The binder covered an exposed strand of the target, running from L34 to A42, and the surface beside it, formed by the G43–G44 loop, the strand from T45 to K50, residues I63 to D65, and a helix bearing C16, E17 and D20. The target was a gammaproteobacterial protein annotated as containing a bifunctional deaminase-reductase C-terminal domain, and the binder was a 90-residue miniprotein. Nothing here was made or assayed, so the structures and the effects on binding are all predictions.

Target sequence: MFGLGKQRLSLSTKECELIDNQISEVLHNVMARLISGDFLVAGGTSVLIKKYEIDSRPLIISICDDGVVDIAGQEKNVESISSLLRKNQ

Starting binder: DVELEIYFMPPEDNGSMTVIEIREPVSPEELLRYAVEKGLELYVHFPFDNEEGNSLQWAFFRYFKRLREELEERRRAEEEEEEEEEEEED

In the starting model, the binder's third strand paired with the target's exposed strand, while its second helix lay across the neighbouring surface. Each variant was compared with the parent sequence, meaning the best design up to that point. All mutations were in the binder.

The first variant, L42V+V44M, changed two third-strand residues whose backbones hydrogen-bonded to target V41 and F39, respectively. Predicted affinity was lower, and the complex could not be modelled with confidence. Both replacements could still offer the same backbone groups, so the trouble may have lain in how their side chains fitted beside the paired strands.

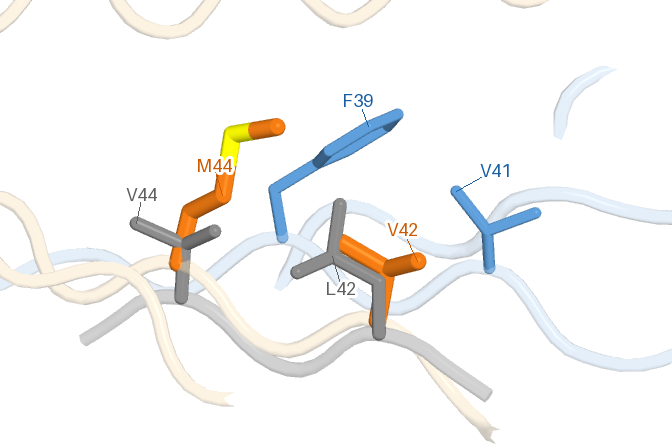
L42V+V44M near target F39 and V41, with old side chains in gray, new ones in orange and target residues in blue. Throughout, dashed lines are the polar contacts of just the one model drawn; the discussion ignores those that don't recur across predictions.

F46Y+R68F touched both halves of the interface. Binder F46 had a backbone hydrogen bond to target G37 and lay against G37, D38 and F39, while binder R68 bonded to the target's G44 backbone and formed a salt bridge with its D65. Computed binding went down, with no reliable placement of the binder. Phenylalanine can make neither of the arginine's polar contacts, although the added hydroxyl at 46 may also have cost something.

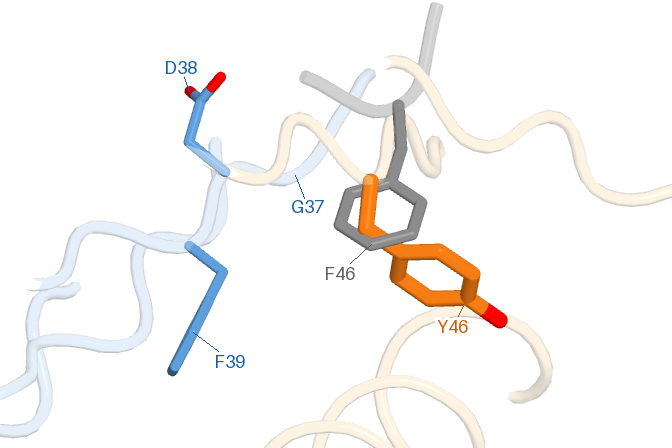
F46Y laid onto the parent's pose, beside target G37, D38 and F39.

In Y43K+V44N, the binder gave up a tyrosine that hydrogen-bonded to target D38 and rested on D38 and L40, along with the valine paired with target F39. Predicted affinity was much lower, and no convincing complex emerged. Lysine lacks the ring's flat packing surface and asparagine is a poor strand former, so together they may have undermined the pairing.

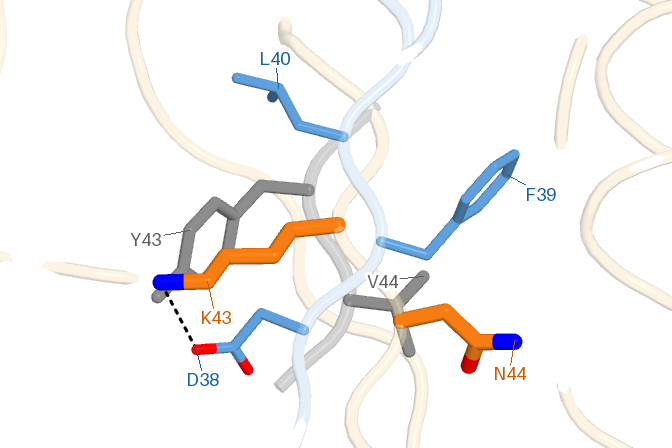
Y43K+V44N with target D38, F39 and L40.

H45F, on its own, replaced a third-strand histidine that hydrogen-bonded to target D38. The modelled interface deteriorated, leaving the binder's position uncertain. Phenylalanine keeps a ring but has no polar atoms in it, which suggests that the aspartate needed a hydrogen-bonding partner here.

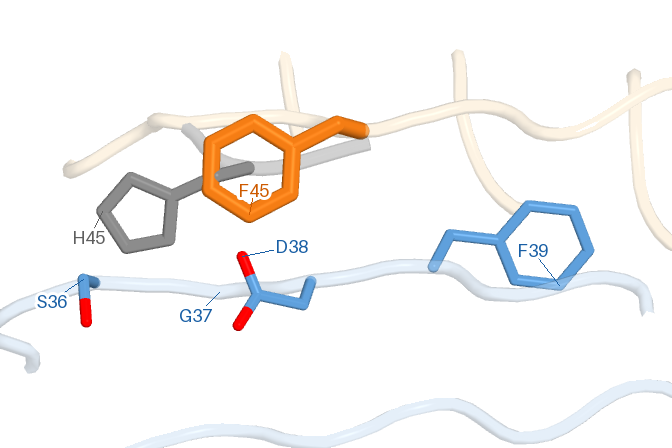
H45F beside target S36 through F39.

E41R+V44S combined a charge reversal at a residue lying against target A42 with another replacement of the valine opposite target F39. Computed binding dropped, and the model gave no trustworthy arrangement. Serine offers less strand preference and less nonpolar surface than valine, but the arginine could also have been responsible.

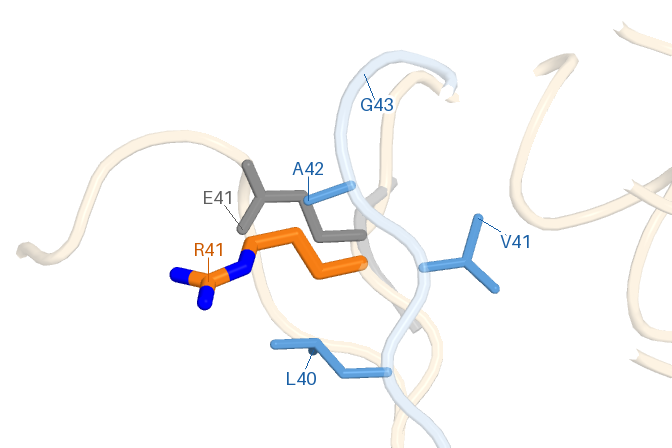
E41R beside target L40 through G43.

V44H+D49I altered that same valine and the loop aspartate just beyond the strand, which touched target I35. Predicted affinity again came out lower, without a well-defined complex. Every variant that replaced binder V44 had fared poorly, hinting that a compact, branched hydrophobe suited the position, though each had carried a second mutation.

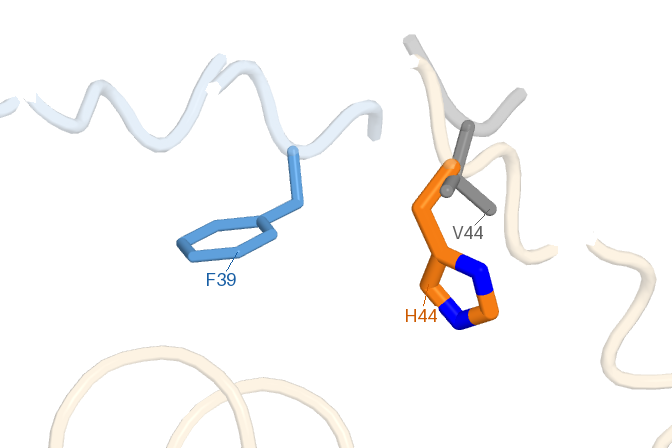
V44H next to target F39.

N50P+E51M fell where the binder's loop entered its second helix, and neither original residue had a steady contact with the target. The modelled interface deteriorated, and the docking became uncertain. Lost contacts could not explain this; the mutations may have disturbed the turn or the start of the helix.

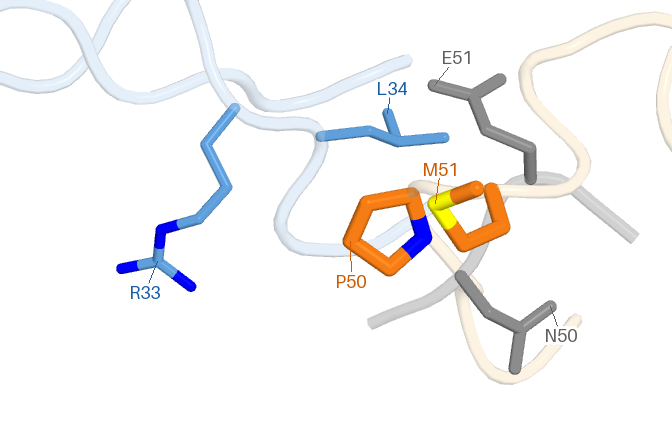
N50P+E51M laid onto the parent's pose, near target R33 and L34.

E41N alone swapped the glutamate against target A42 for a shorter, neutral amide. Computed binding stayed about level, and the parent sequence was retained. The asparagine touched target A42 just as the glutamate had, so that contact apparently did not require a charge.

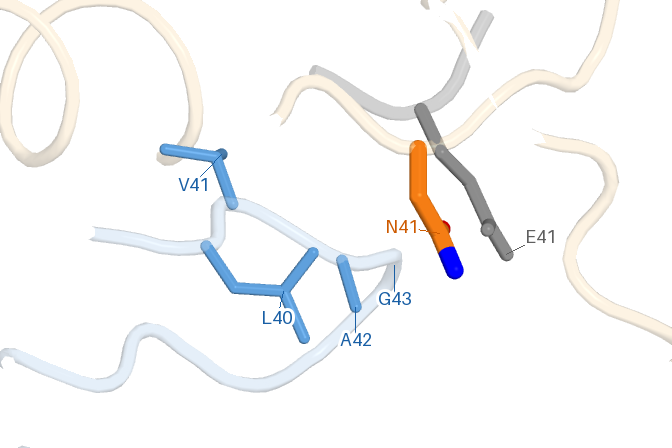
E41N alongside target L40 through G43.

D49F+R68K put an aromatic ring in place of the aspartate by target I35, and a lysine in place of the arginine that engaged target G44 and D65. Predicted affinity fell, and the binder could not be placed with any certainty. Since lysine preserved the positive charge, the bulky ring in the loop was the likelier culprit, though this pair could not establish that.

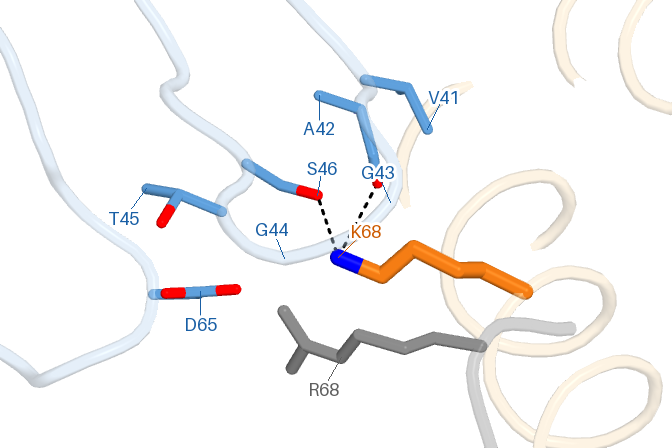
R68K with target V41 through S46 and D65.

D49M was a single mutation of the loop aspartate, whose only contact had been with target I35. The modelled interface improved greatly, and this variant became the parent sequence. The methionine lay against target L34 and S36, and its backbone hydrogen-bonded to that of I35, extending the pairing along the target's strand. Elsewhere, binder V44 gained packing against target F39, while binder F46 lost its contact with target D38.

A flexible, uncharged side chain probably suited this partly greasy spot better than a carboxylate. Hydrophobicity might not be the whole story, since isoleucine and phenylalanine had appeared here in poorer variants, albeit with other mutations.

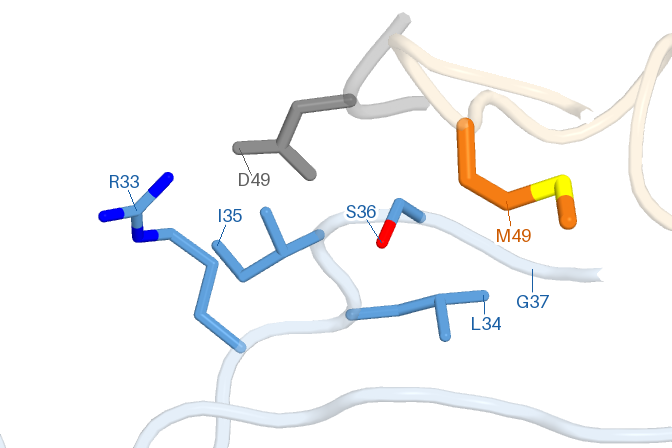
D49M against target R33 through G37.

Q57E changed a second-helix glutamine that hydrogen-bonded to the backbone of target D38 and I49, bonded to target K50 and touched L48. Computed binding went down sharply, and no credible complex was found. Glutamate has almost the same shape, but it cannot donate a hydrogen bond, and it probably put a poorly solvated charge next to backbone carbonyls and target D38.

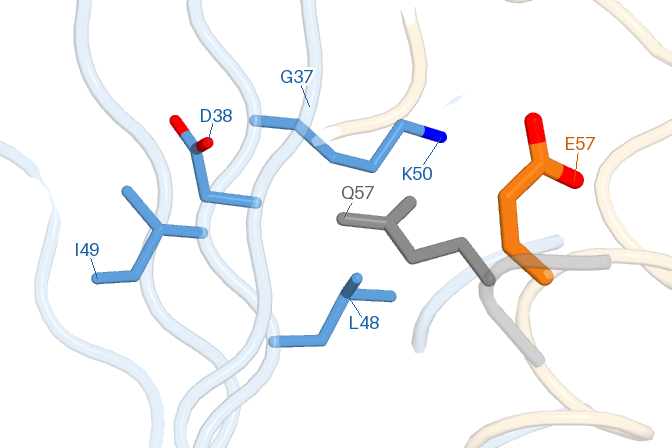
Q57E among target G37, D38, L48, I49 and K50.

R68E reversed the charge of the helix residue that bonded to the target's G44 backbone and paired with its D65. Predicted affinity was lower. Both contacts disappeared, and the glutamate bonded to the backbone of target A42 instead. Nearby packing rearranged too, with binder E41 moving from target A42 to G43 and binder W58 leaving target I63. Trading a salt bridge for like charges near target D65 was the likely cost.

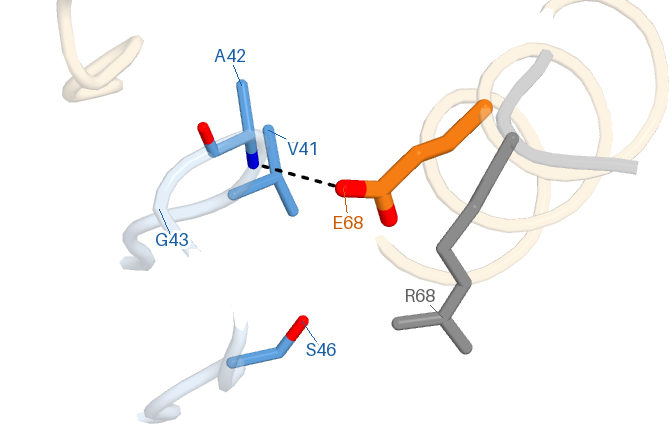
R68E with target V41, A42, G43 and S46, the old binder laid onto the new pose.

P47A removed the proline just after the binder's third strand, a residue that only grazed target I35 and S36. The modelled interface deteriorated. The binder shifted, leaving the alanine in faint contact with target G37 and D38. Binder V44 took over from L42 as the backbone partner of target V41, and binder Y43 lost its bond to target D38 and reached A42. The strand had apparently slipped by two residues, suggesting that the proline's rigidity helped hold the register.

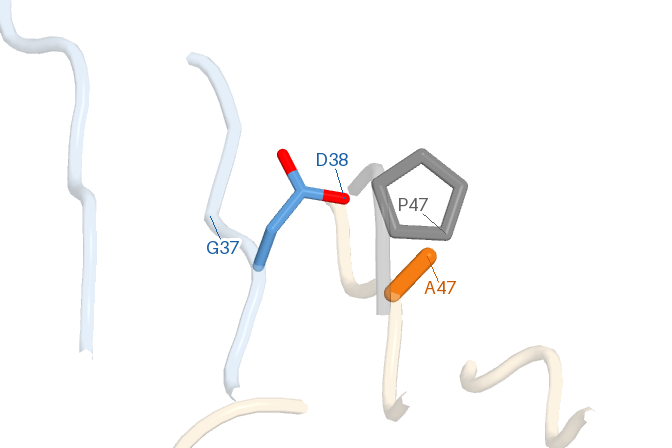
P47A near target G37 and D38, the old binder laid onto the new pose.

F46Q+P47Y replaced that proline together with the phenylalanine that lay on target G37 and bonded to its backbone. Predicted affinity was far lower, with no dependable binding geometry. Glycine leaves room for a ring to lie flat, so losing that cover along with the proline's constraint may have loosened this end of the strand.

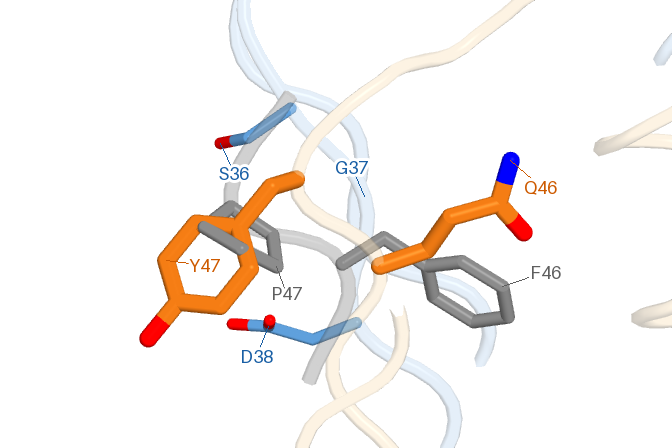
F46Q+P47Y beside target S36, G37 and D38.

E41N+Q57A paired the amide at the target A42 contact with truncation of the glutamine that engaged target D38, L48, I49 and K50. Computed binding was essentially unchanged, so the parent sequence stood. The asparagine still touched target A42, while the alanine only brushed target L48. Binder M49 picked up target G37, and binder K65 lost target D65. The glutamine's hydrogen bonds thus seemed dispensable, which pointed to the introduced charge as the problem in Q57E.

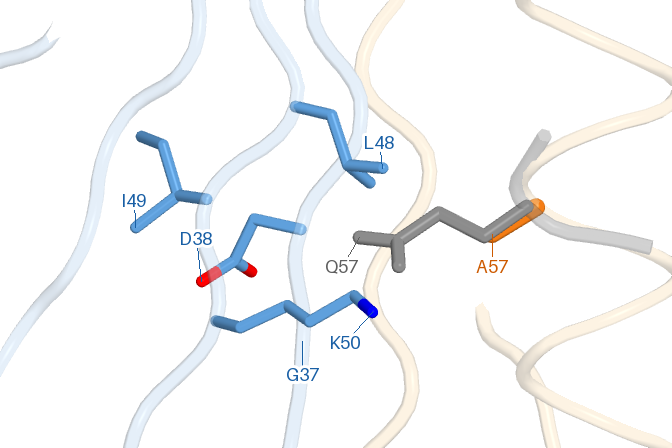
Q57A with target G37, D38, L48, I49 and K50.

E41N+Y43H changed the glutamate against target A42 and the tyrosine that bonded to target D38 and rested on D38 and L40. Predicted affinity was higher, and both mutations were carried into the new parent sequence. The asparagine and histidine reproduced the old contacts, which therefore did not explain the gain. E41N had been neutral before, making the smaller ring a plausible contributor, but Y43H was never tried alone.

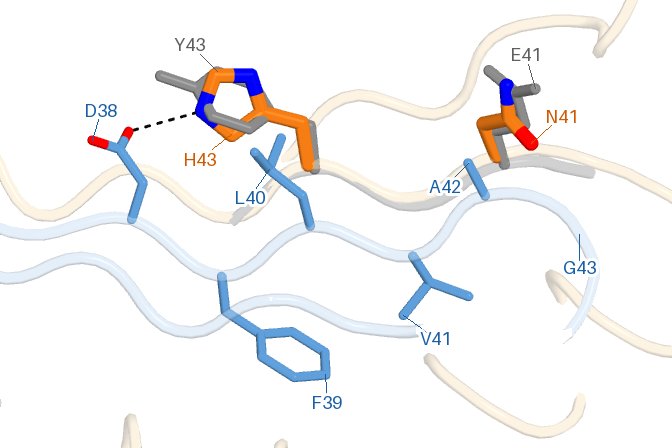
E41N+Y43H along target D38 through G43.

F64Y+R68K made two conservative changes in the second helix. Binder F64 lay against target V41, G44, T45 and S46, and binder R68 still engaged target G44 and D65. The modelled interface neither improved nor deteriorated appreciably, and neither mutation was kept. Both new residues preserved their predecessors' contacts. Among other adjustments, binder Q57 gained a bond to target K50 and binder R62 lost its salt bridge to target E17. Lysine evidently could serve at 68, adding to the suspicion of the phenylalanine in D49F+R68K.

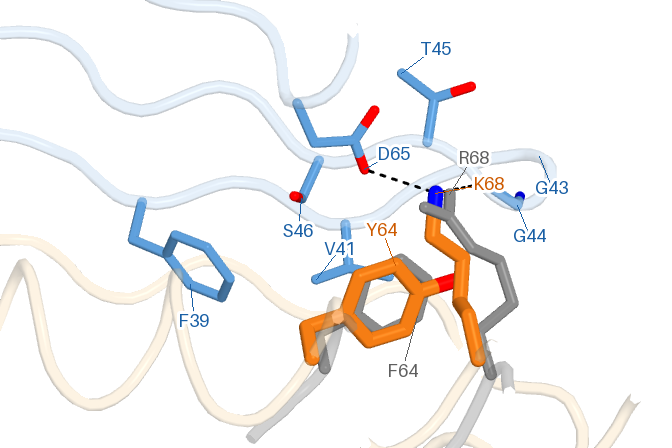
F64Y+R68K with target F39, V41, G43 through S46 and D65.

E52A+F64Y combined the same ring substitution, over target V41 and G44 to S46, with removal of a helix glutamate that had no steady target contact. Computed binding hardly moved, and the parent sequence stayed. The alanine likewise made no lasting contact and the tyrosine packed as before, so the site seemed to accept a hydroxyl without rewarding it.

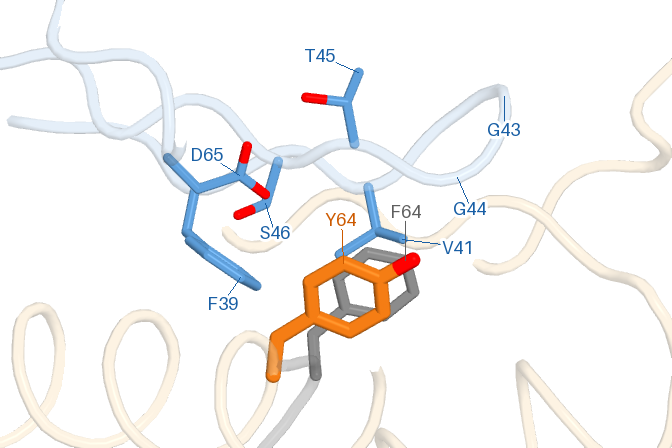
F64Y with target F39, V41, G43 through S46 and D65.

The best design overall was E41N+Y43H+D49M, with a confidently modelled interface and much higher predicted affinity than the start.

Final binder: DVELEIYFMPPEDNGSMTVIEIREPVSPEELLRYAVEKGLNLHVHFPFMNEEGNSLQWAFFRYFKRLREELEERRRAEEEEEEEEEEEED

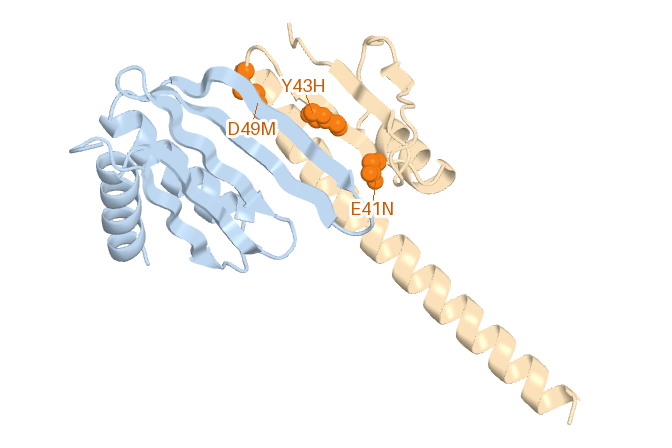
The whole final complex, with the target in pale blue, the binder in pale orange and the side chains that differ from the start as orange spheres.

For this target, the predictions favored a binder that paired its backbone with the exposed strand, through binder L42, V44, F46 and M49 opposite target V41, F39, G37 and I35. Methionine at binder 49 gave the clearest gain, and proline at 47 appeared to keep the strands aligned. Target D38 was best served by hydrogen-bonding rings at binder 43 and 45, while binder 41 accepted glutamate or asparagine.

On the binder's helix, W58, F60, F61 and F64 supplied aromatic packing across the patch around target C16, F39, V41 and L48, although only 64 was varied, and it also accepted tyrosine. The models preferred a neutral residue at binder 57 and a positive one at 68, facing target D65. They disfavored glutamate at either position, phenylalanine at 45 and loss of P47. On the weaker evidence of paired mutations, they also argued against replacing binder V44 or F46, or disturbing the turn into the second helix.